The target is a phosphotyrosine protein phosphatase I domain-containing protein from Bacteroidota.

Target sequence: MSALKIIFLCSGDQLCRGLIAQNILRAIDEKLEVYTSGIPPLCALSGERTDAMKKLGYEIDADGLKPFDEYLDVEFDYLITLSHGVRDQLKKYPCNYKMKLHMEFTDFCVGETTEPDALELFRKIRDEIENELGYFYYHILNSA

Starting minibinder sequence: MRRLTVKERVRRRFERRERRHPAAMEAIRRAYLAALRGDSDDGVELNRLRRAVNADDARNPDPLERRD

Computed backbone of the complex, before any changes:
């Protein structure tokens, strides 16, 4: 019996939400196979954002990030889109999944000098994602 | 002194919300199932239900869930 395969699909310039979600869901249930990918073009993760996520205790493998084009032959149990623009673009991709779901998380500005430091912003993102994934996990994934 | 793990925090939140908001939690479950079937993809009802439960729960937090 293979583990459930779950992918968080982001826009290529908004991968942080997917990476945080991936880390949280793996922490909830280590038996899940969780992936994060983006609709091209992929933007490099900034060092500042990477450092903030690492300070929250997350594992970030930037070199292992692959564009969604490399996942078209994989059949996912759940494909989860993280912005509405990705949901529309998904129609162009001949991908394989058993179930599809949309989760909308708060968008964040970067580079603004008036923002709190990136760490505090990512704590808010973490809290939002933990709430959503708690509902998803216990209502859907762990319900039998 | 010891902070909860992510797994423990998420489980405790879910169980607490089941006790405090059983009808809302059932509505959230049904909204997820409808979304997965493709019957409703707008997410508006699901988002509204989640926001209401999240807000109420935040007013009565579990001290063990404190974060830095």

All structures and binding effects described here were computed, and none was measured.

The first step changed the binder's Lys7→Trp and Leu36→Ile. Lys7, in helix 1, lay against the target's Ile28, while Leu36, in helix 2, touched the target's Tyr78, Met99, Leu101 and Ile140. Placed in the starting design, the pair shifted predicted binding unfavorably and was dropped. Trp7 kept the same partner, but Ile36 reached only Met99 and Ile140. Isoleucine branches closer to the backbone and may have fitted this hydrophobic patch less well, though the tryptophan could also have been responsible.

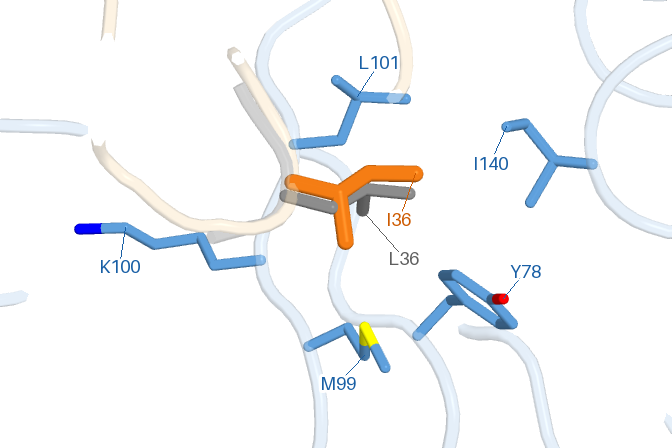
Leu36→Ile is shown near the target's Tyr78, Met99, Leu101 and Ile140, with the old side chain gray, the new one orange and target residues blue. Throughout, dashed lines are the polar contacts of just the one model drawn; the discussion ignores those that don't recur across predictions.

Next came Val6→Leu, Arg11→Glu, Phe14→Asn and Asn54→Asp. On the target, Val6 had touched Ala27, Arg11 Tyr138, and Phe14 both Tyr138 and His139; Asn54, in helix 3, had met Asn131 and hydrogen-bonded to Tyr135. Computationally, this binder bound unfavorably compared with the best design so far and was set aside. Leu6 moved to the target's Ile24 and Glu130, and Glu11 hydrogen-bonded to Tyr138, but Asn14 and Asp54 only grazed the surface. Thinner coverage of the target's rings may have outweighed the new bond.

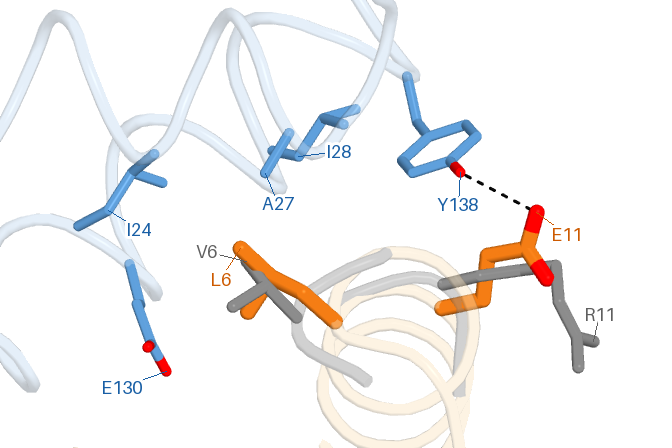
Val6→Leu and Arg11→Glu are shown with the target's Ile24, Ala27, Glu130 and Tyr138.

Consider Met25→Phe with Leu36→Thr, both in helix 2. Met25 rested on the target's Tyr135 and His139, with a backbone hydrogen bond to the latter, and Leu36 covered the hydrophobic patch. Relative to the best design so far, predicted affinity was lowered, and neither change was kept. Phe25 met both rings without that bond, and Thr36 lost the target's Tyr78 and Ile140. Small, polar threonine was probably a poor match for so oily a surface.

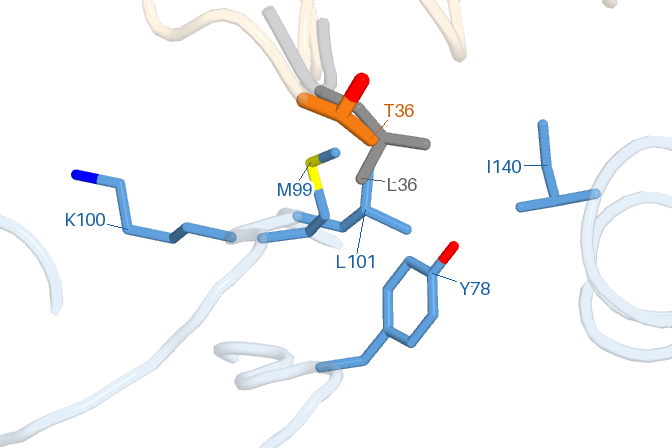
Leu36→Thr is shown with the target's Tyr78, Met99, Leu101 and Ile140.

Arg29→Asn and Asp41→Gln replaced a helix 2 residue lying against the target's His139 and a helix 3 residue salt-bridged to its Arg87. Placed in the best design so far, they left predicted binding about where it was and were not adopted. Asn29 still touched His139, and Gln41 made a backbone hydrogen bond to Arg87. Neither original charge seemed essential.

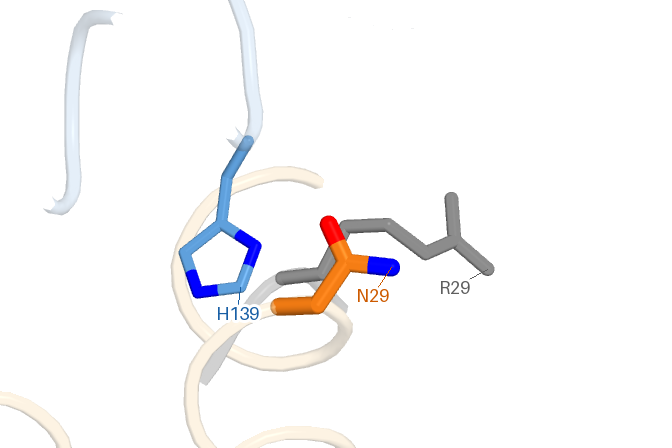
Arg29→Asn is shown beside the target's His139.

The following step combined Ile28→Met, Tyr32→Val, Arg50→Ser and Asn54→Gly. The binder's Ile28 sat on the target's Tyr135 and His139. Tyr32, also in helix 2, nestled among the target's Leu101, Tyr135, Phe136 and Ile140 and hydrogen-bonded to Glu132. In helix 3, Arg50 paired with Glu132 and lay on Tyr135, while Asn54 hydrogen-bonded to Tyr135. Computationally, this binder bound far less favorably than the best design so far and was discarded. Met28 lost His139, Val32 lost Phe136 and Glu132, Ser50 offered only a hydrogen bond to Glu132, and Gly54 made no lasting contact. Stripping packing and charge pairing from one area probably explained the large drop.

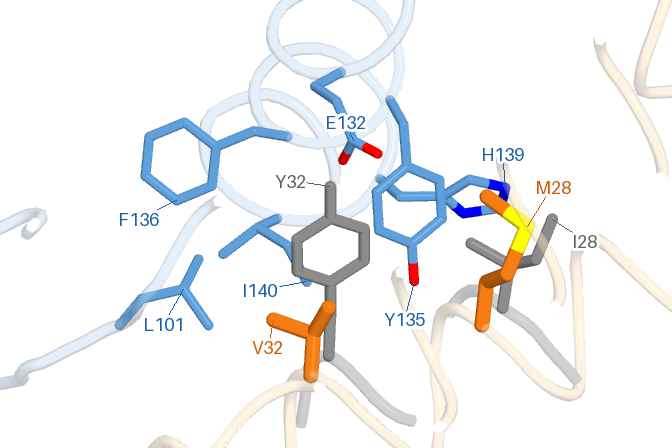
Tyr32→Val and Ile28→Met are shown with the target's Leu101, Glu132, Tyr135, Phe136, His139 and Ile140.

Consider Arg9→Met, Arg11→Gln, Arg17→Glu and Ile28→Thr. Along helix 1, Arg9 formed a salt bridge with the target's Glu130, Arg11 touched Tyr138, and Arg17 lay on Tyr135, hydrogen-bonding to it and Asn131. The binder's Ile28 spanned Tyr135 and His139. Predicted affinity fell relative to the best design so far, which stayed in place. Gln11 kept its contact, but Met9 hardly reached Glu130, Glu17 lost both hydrogen bonds and Thr28 lost His139. Removing positive charge near the target's glutamates was a plausible cost.

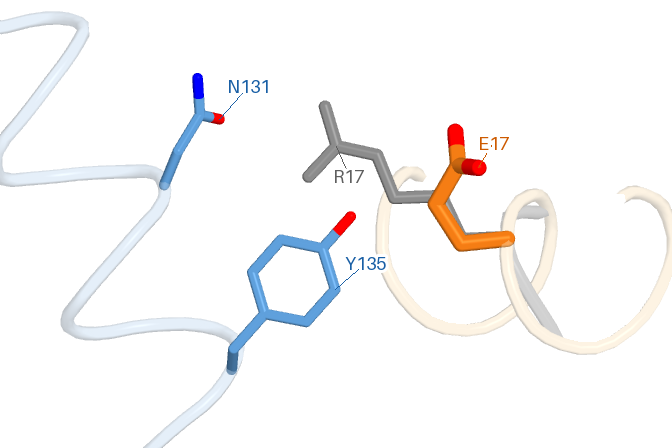
Arg17→Glu is shown with the target's Asn131 and Tyr135.

Asp68→Pro altered the binder's C-terminal residue, which had only brushed the target's Arg123. Placed in the best design so far, it shifted predicted binding favorably and was carried forward. The backbone of Pro68 hydrogen-bonded to the target's Arg123 and Arg126. Elsewhere, the binder's Tyr32 gained contact with His139 and its Asp42 paired with Arg87. Proline restricts backbone motion, so it may have held the tail in a useful position.

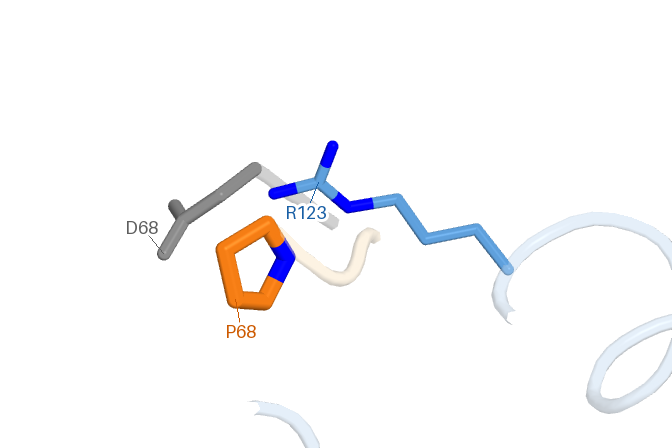
Asp68→Pro is shown near the target's Arg123.

Met25→Val, Ile28→Ser, Arg29→Ser and Arg50→Ala came next. All four binder residues had rested on the target's Tyr135, His139 or both, and Arg50 had also paired with Glu132. Computationally, this binder bound much less favorably than the best design so far and was rejected. Val25 and Ala50 scarcely touched the target, Ser28 kept only Tyr135, and Ser29 hydrogen-bonded to that tyrosine. The shorter side chains probably left both rings poorly covered, and the salt bridge was gone too.

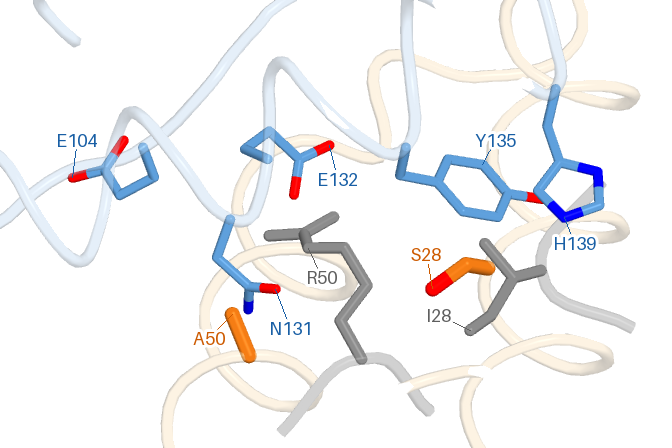
Arg50→Ala and Ile28→Ser are shown with the target's Asn131, Glu132, Tyr135 and His139.

Consider Lys7→Ile, Arg9→Leu, Arg11→Leu and Asn47→Thr. The first three had contacted the target's Ile28, Glu130 and Tyr138, respectively, while Asn47, in helix 3, grazed Glu104. Relative to the best design so far, predicted affinity was lowered, so these were dropped. Ile7 kept its partner, but both leucines made only glancing contact and Thr47 none that lasted. Hydrophobic replacements apparently found little new to bury, and leucine could not pair with Glu130.

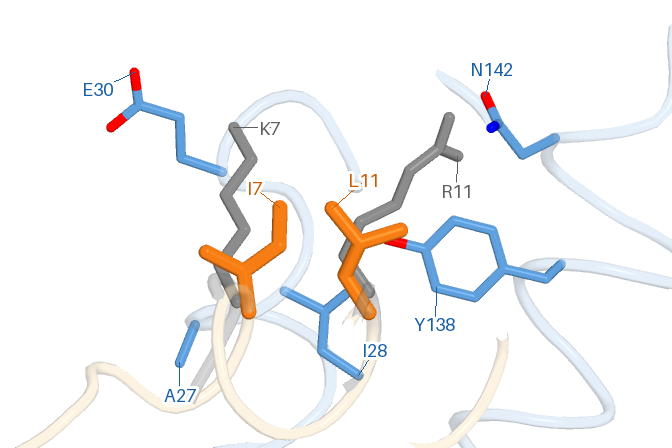
Lys7→Ile and Arg11→Leu are shown with the target's Ala27, Ile28, Glu30 and Tyr138.

Arg29→Lys, on its own, revisited the binder residue lying against the target's His139. It left predicted binding essentially where it was in the best design so far and was not retained. Lys29 kept that contact and added a hydrogen bond to the target's Ser143. Such a bond may gain little when water can satisfy the same groups.

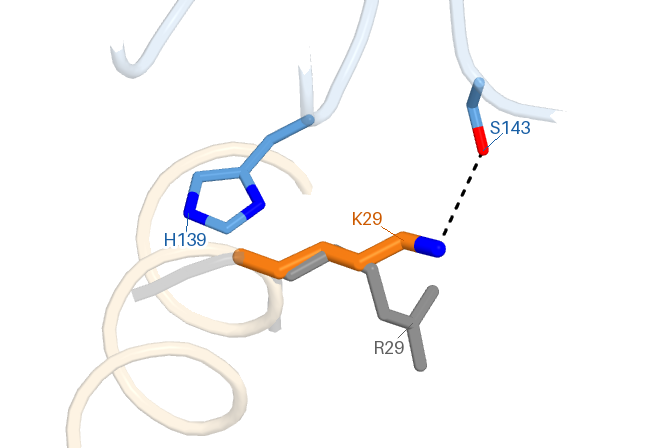
Arg29→Lys is shown with the target's His139 and Ser143.

Another step joined Lys7→Arg, Arg11→Gln, Arg13→Leu and Tyr32→Trp. Lys7 and Arg11 had touched the target's Ile28 and Tyr138, Arg13 had paired with Glu130, and Tyr32 had filled its hydrophobic site while bonding to Glu132. Computationally, this binder bound far less favorably than the best design so far and was abandoned. Arg7 and Gln11 kept their partners, Arg7 adding a backbone-directed hydrogen bond, but Leu13 lost the salt bridge. Trp32 reached the target's Met103 yet lost His139 and both bonds to Glu132. A larger ring apparently could not replace tyrosine's hydroxyl, though Leu13 may have shared the blame.

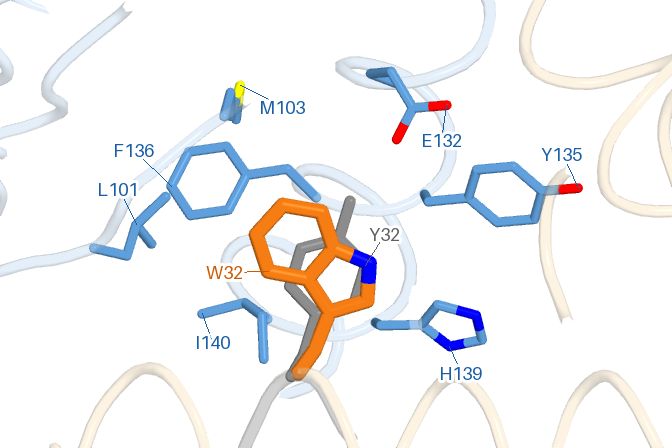
Tyr32→Trp is shown with the target's Leu101, Met103, Glu132, Tyr135, Phe136 and Ile140.

Consider Lys7→Arg with Asn47→Leu. Lys7 lay against the target's Ile28, and Asn47 only skimmed Glu104. Predicted affinity was lowered relative to the best design so far, and the pair was dropped. Arg7 still met Ile28, Leu47 had no stable partner, and the binder's Tyr32 lost His139. These small differences did not clearly explain the result.

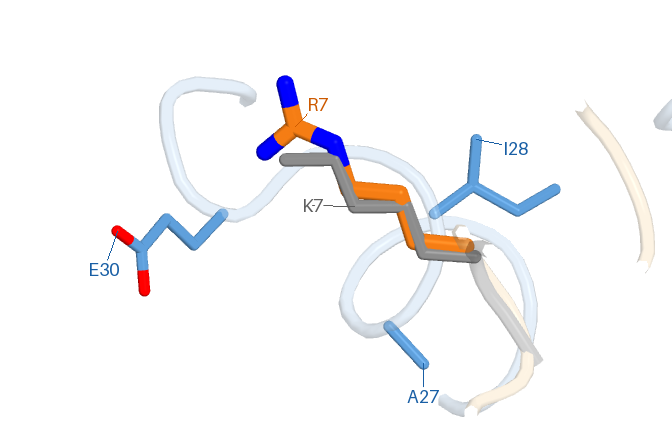
Lys7→Arg is shown with the target's Ala27, Ile28 and Glu30.

Val6→Tyr, Arg29→Ser, Tyr32→Met and Arg50→His followed. Val6 had touched the target's Ala27 and Arg29 its His139, while Tyr32 and Arg50 had both engaged Glu132 and Tyr135. Placed in the best design so far, the set shifted predicted binding unfavorably and was not kept. Tyr6 and Ser29 gained hydrogen bonds, including to Glu130 and His139, respectively. However, Met32 lost Phe136, His139 and Glu132, and His50 touched Glu132 without a salt bridge. Weakening the hold on that glutamate probably outweighed the gains.

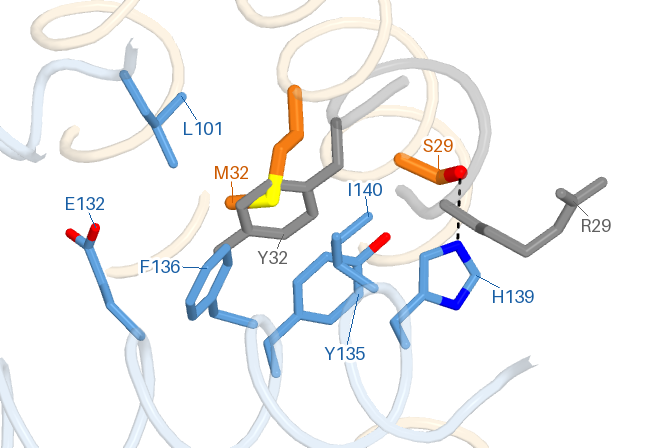
Tyr32→Met and Arg29→Ser are shown with the target's Leu101, Glu132, Tyr135, Phe136, His139 and Ile140.

Then came Phe14→His and Arg50→Lys. Phe14 had rested on the target's Tyr138 and His139, and Arg50 had paired with Glu132 while lying on Tyr135. Computationally, this binder bound favorably compared with the best design so far and replaced it. His14 kept Tyr138, and Lys50, unlike serine, alanine or histidine, preserved the salt bridge, as well as touching Tyr135. The binder's Tyr32 and Asn54 gained hydrogen bonds to the target's Phe136 backbone and Asn131, respectively. The neighbors may have settled into a better fit, but neither change could be credited alone.

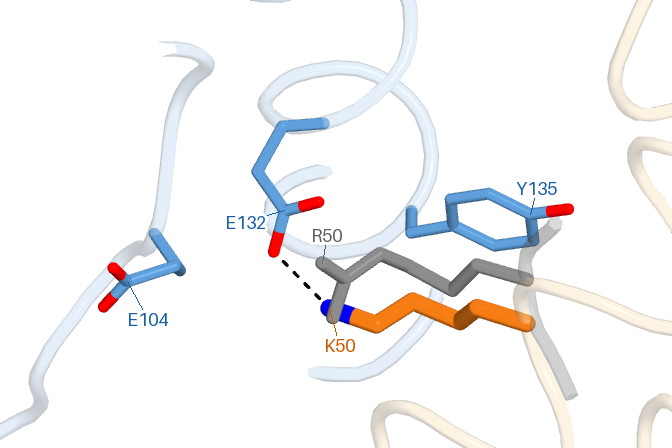
Arg50→Lys is shown with the target's Glu104, Glu132 and Tyr135.

Consider Arg17→Met alone. Arg17 hydrogen-bonded to the target's Asn131 and lay along Tyr135. Relative to the best design so far, predicted affinity was lowered, and arginine stayed. Met17 hardly touched Tyr135, and although the binder's Arg13 moved in to bond with both target residues, its Ile28 and Tyr32 lost His139. The position seemed to need arginine's reach and hydrogen-bond donors together.

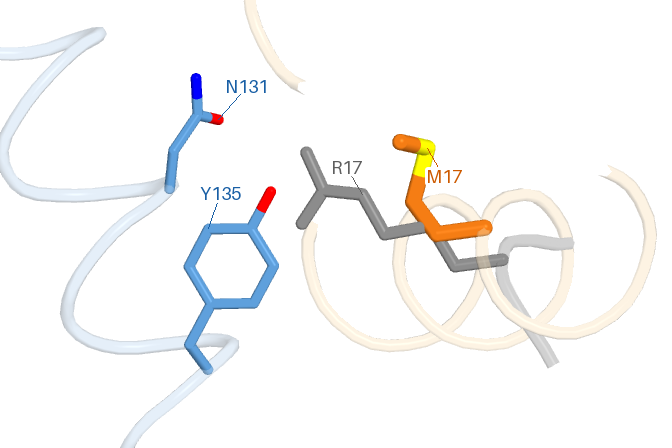
Arg17→Met is shown with the target's Asn131 and Tyr135.

The next step combined Val6→Ala, Ala24→Lys, Asp42→Ala and Asn54→Asp. Val6 had touched the target's Ala27, Ala24 in helix 2 had no steady partner, Asp42 in helix 3 now just brushed Arg87, and Asn54 hydrogen-bonded to Asn131 and Tyr135. Placed in the best design so far, the four shifted predicted binding favorably and were all carried forward. Ala6, Lys24 and Ala42 made little or no contact. Asp54 kept both hydrogen bonds, unlike in its earlier appearance, so its fit seemed to depend on its neighbors. The binder's Arg13 and Tyr32 regained bonds to Glu130 and Glu132. Those bonds may have helped, as may the helix-favoring alanines.

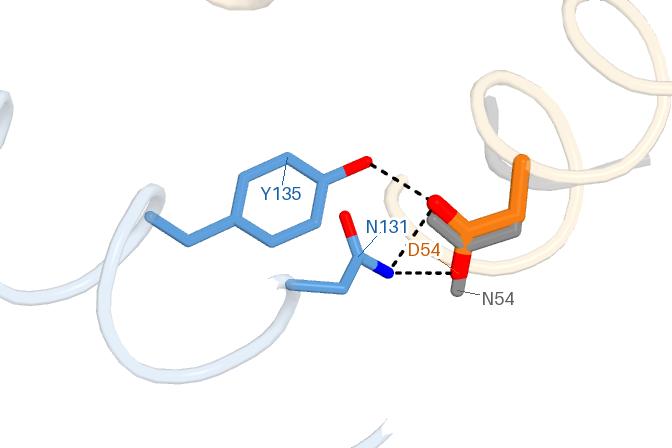
Asn54→Asp is shown with the target's Asn131 and Tyr135.

Ala6→Gly and His14→Asn replaced a residue skimming the target's Ala27, Ile28 and Glu130 and one resting on Tyr138. Computationally, this binder bound comparably to the best design so far, which was kept. Gly6 lost steady contact, while Asn14 still met Tyr138. Position 6 evidently contributed little, and position 14 could manage here without a ring.

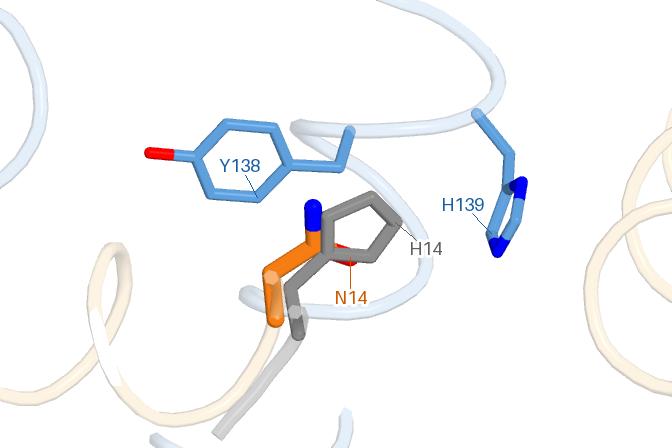
His14→Asn is shown with the target's Tyr138 and His139.

Consider Arg17→Ala with Leu36→Ala. Arg17 engaged the target's Asn131 and Tyr135, and Leu36 covered Met99, Leu101 and Ile140. Relative to the best design so far, predicted affinity was lowered, and both were rejected. Ala17 made no lasting contact and Ala36 lost Ile140. Alanine was probably too short at one or both sites, in keeping with the earlier replacements there.

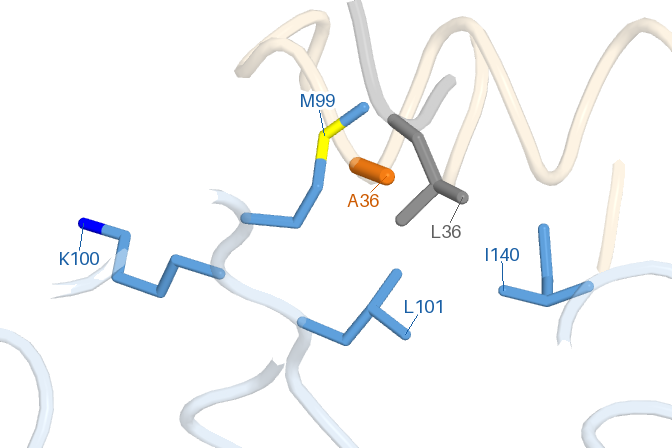
Leu36→Ala is shown with the target's Met99, Leu101 and Ile140.

His14→Tyr, alone, enlarged the binder ring that rested on the target's Tyr138. Placed in the best design so far, it shifted predicted binding unfavorably and was dropped. Tyr14 had the same partner, so the contacts offered no explanation. Since histidine and asparagine had both been tolerated in this background, a compact side chain may simply have fitted better.

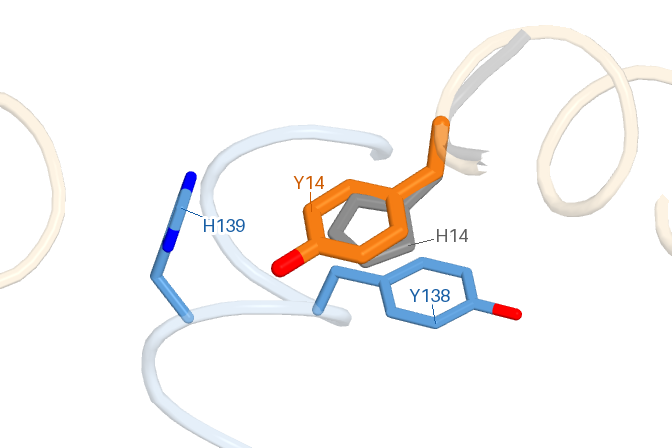
His14→Tyr is shown with the target's Tyr138 and His139.

The best design overall carried Val6→Ala, Phe14→His, Ala24→Lys, Asp42→Ala, Arg50→Lys, Asn54→Asp and Asp68→Pro. It was predicted to bind far better than the starting design, with a confidently modelled interface.

Final sequence: MRRLTAKERVRRRHERRERRHPAKMEAIRRAYLAALRGDSDAGVELNRLKRAVDADDARNPDPLERRP

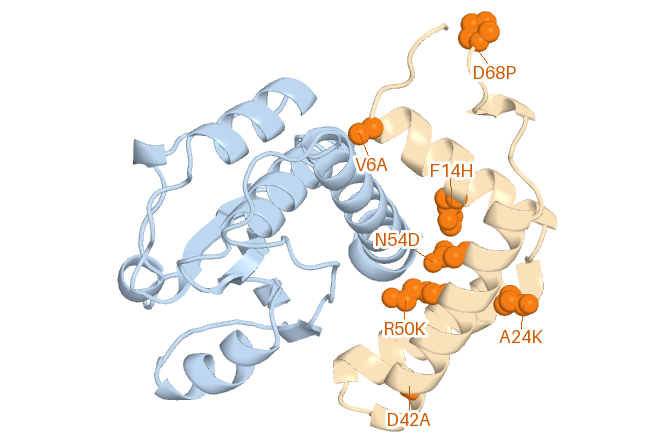
The final complex is shown with the target pale blue, the binder pale orange and the side chains that differ from the start as orange spheres.

The predictions favored a binder that covered the target's helical surface from Glu130 to Ile140 and the neighboring strand residues Met99 and Leu101. In the binder's helix 2, they favored tyrosine at 32, with its ring in the hydrophobic site and its hydroxyl available to the target's Glu132, along with isoleucine at 28 over Tyr135 and His139 and leucine at 33 and 36 against Ile140. Around this core, they favored arginines at binder positions 9 and 13 for the target's Glu130, arginine at 17 for Asn131 and Tyr135, a long positive side chain at 50 for Glu132, and a hydrogen-bonding residue at 54 for Asn131 and Tyr135. The binder's Val10 and a compact residue at 14 covered Tyr138. Proline at 68 helped, although its contacts did not persist in the final model, and positions 6 and 29 tolerated some variety.

The predictions disfavored methionine at binder position 17 and tyrosine at 14, each tested alone. On the weaker evidence of combined changes, they also argued against replacing the binder's Tyr32, Ile28 or Leu36, or removing the positive charges that faced the target's Glu130 and Glu132.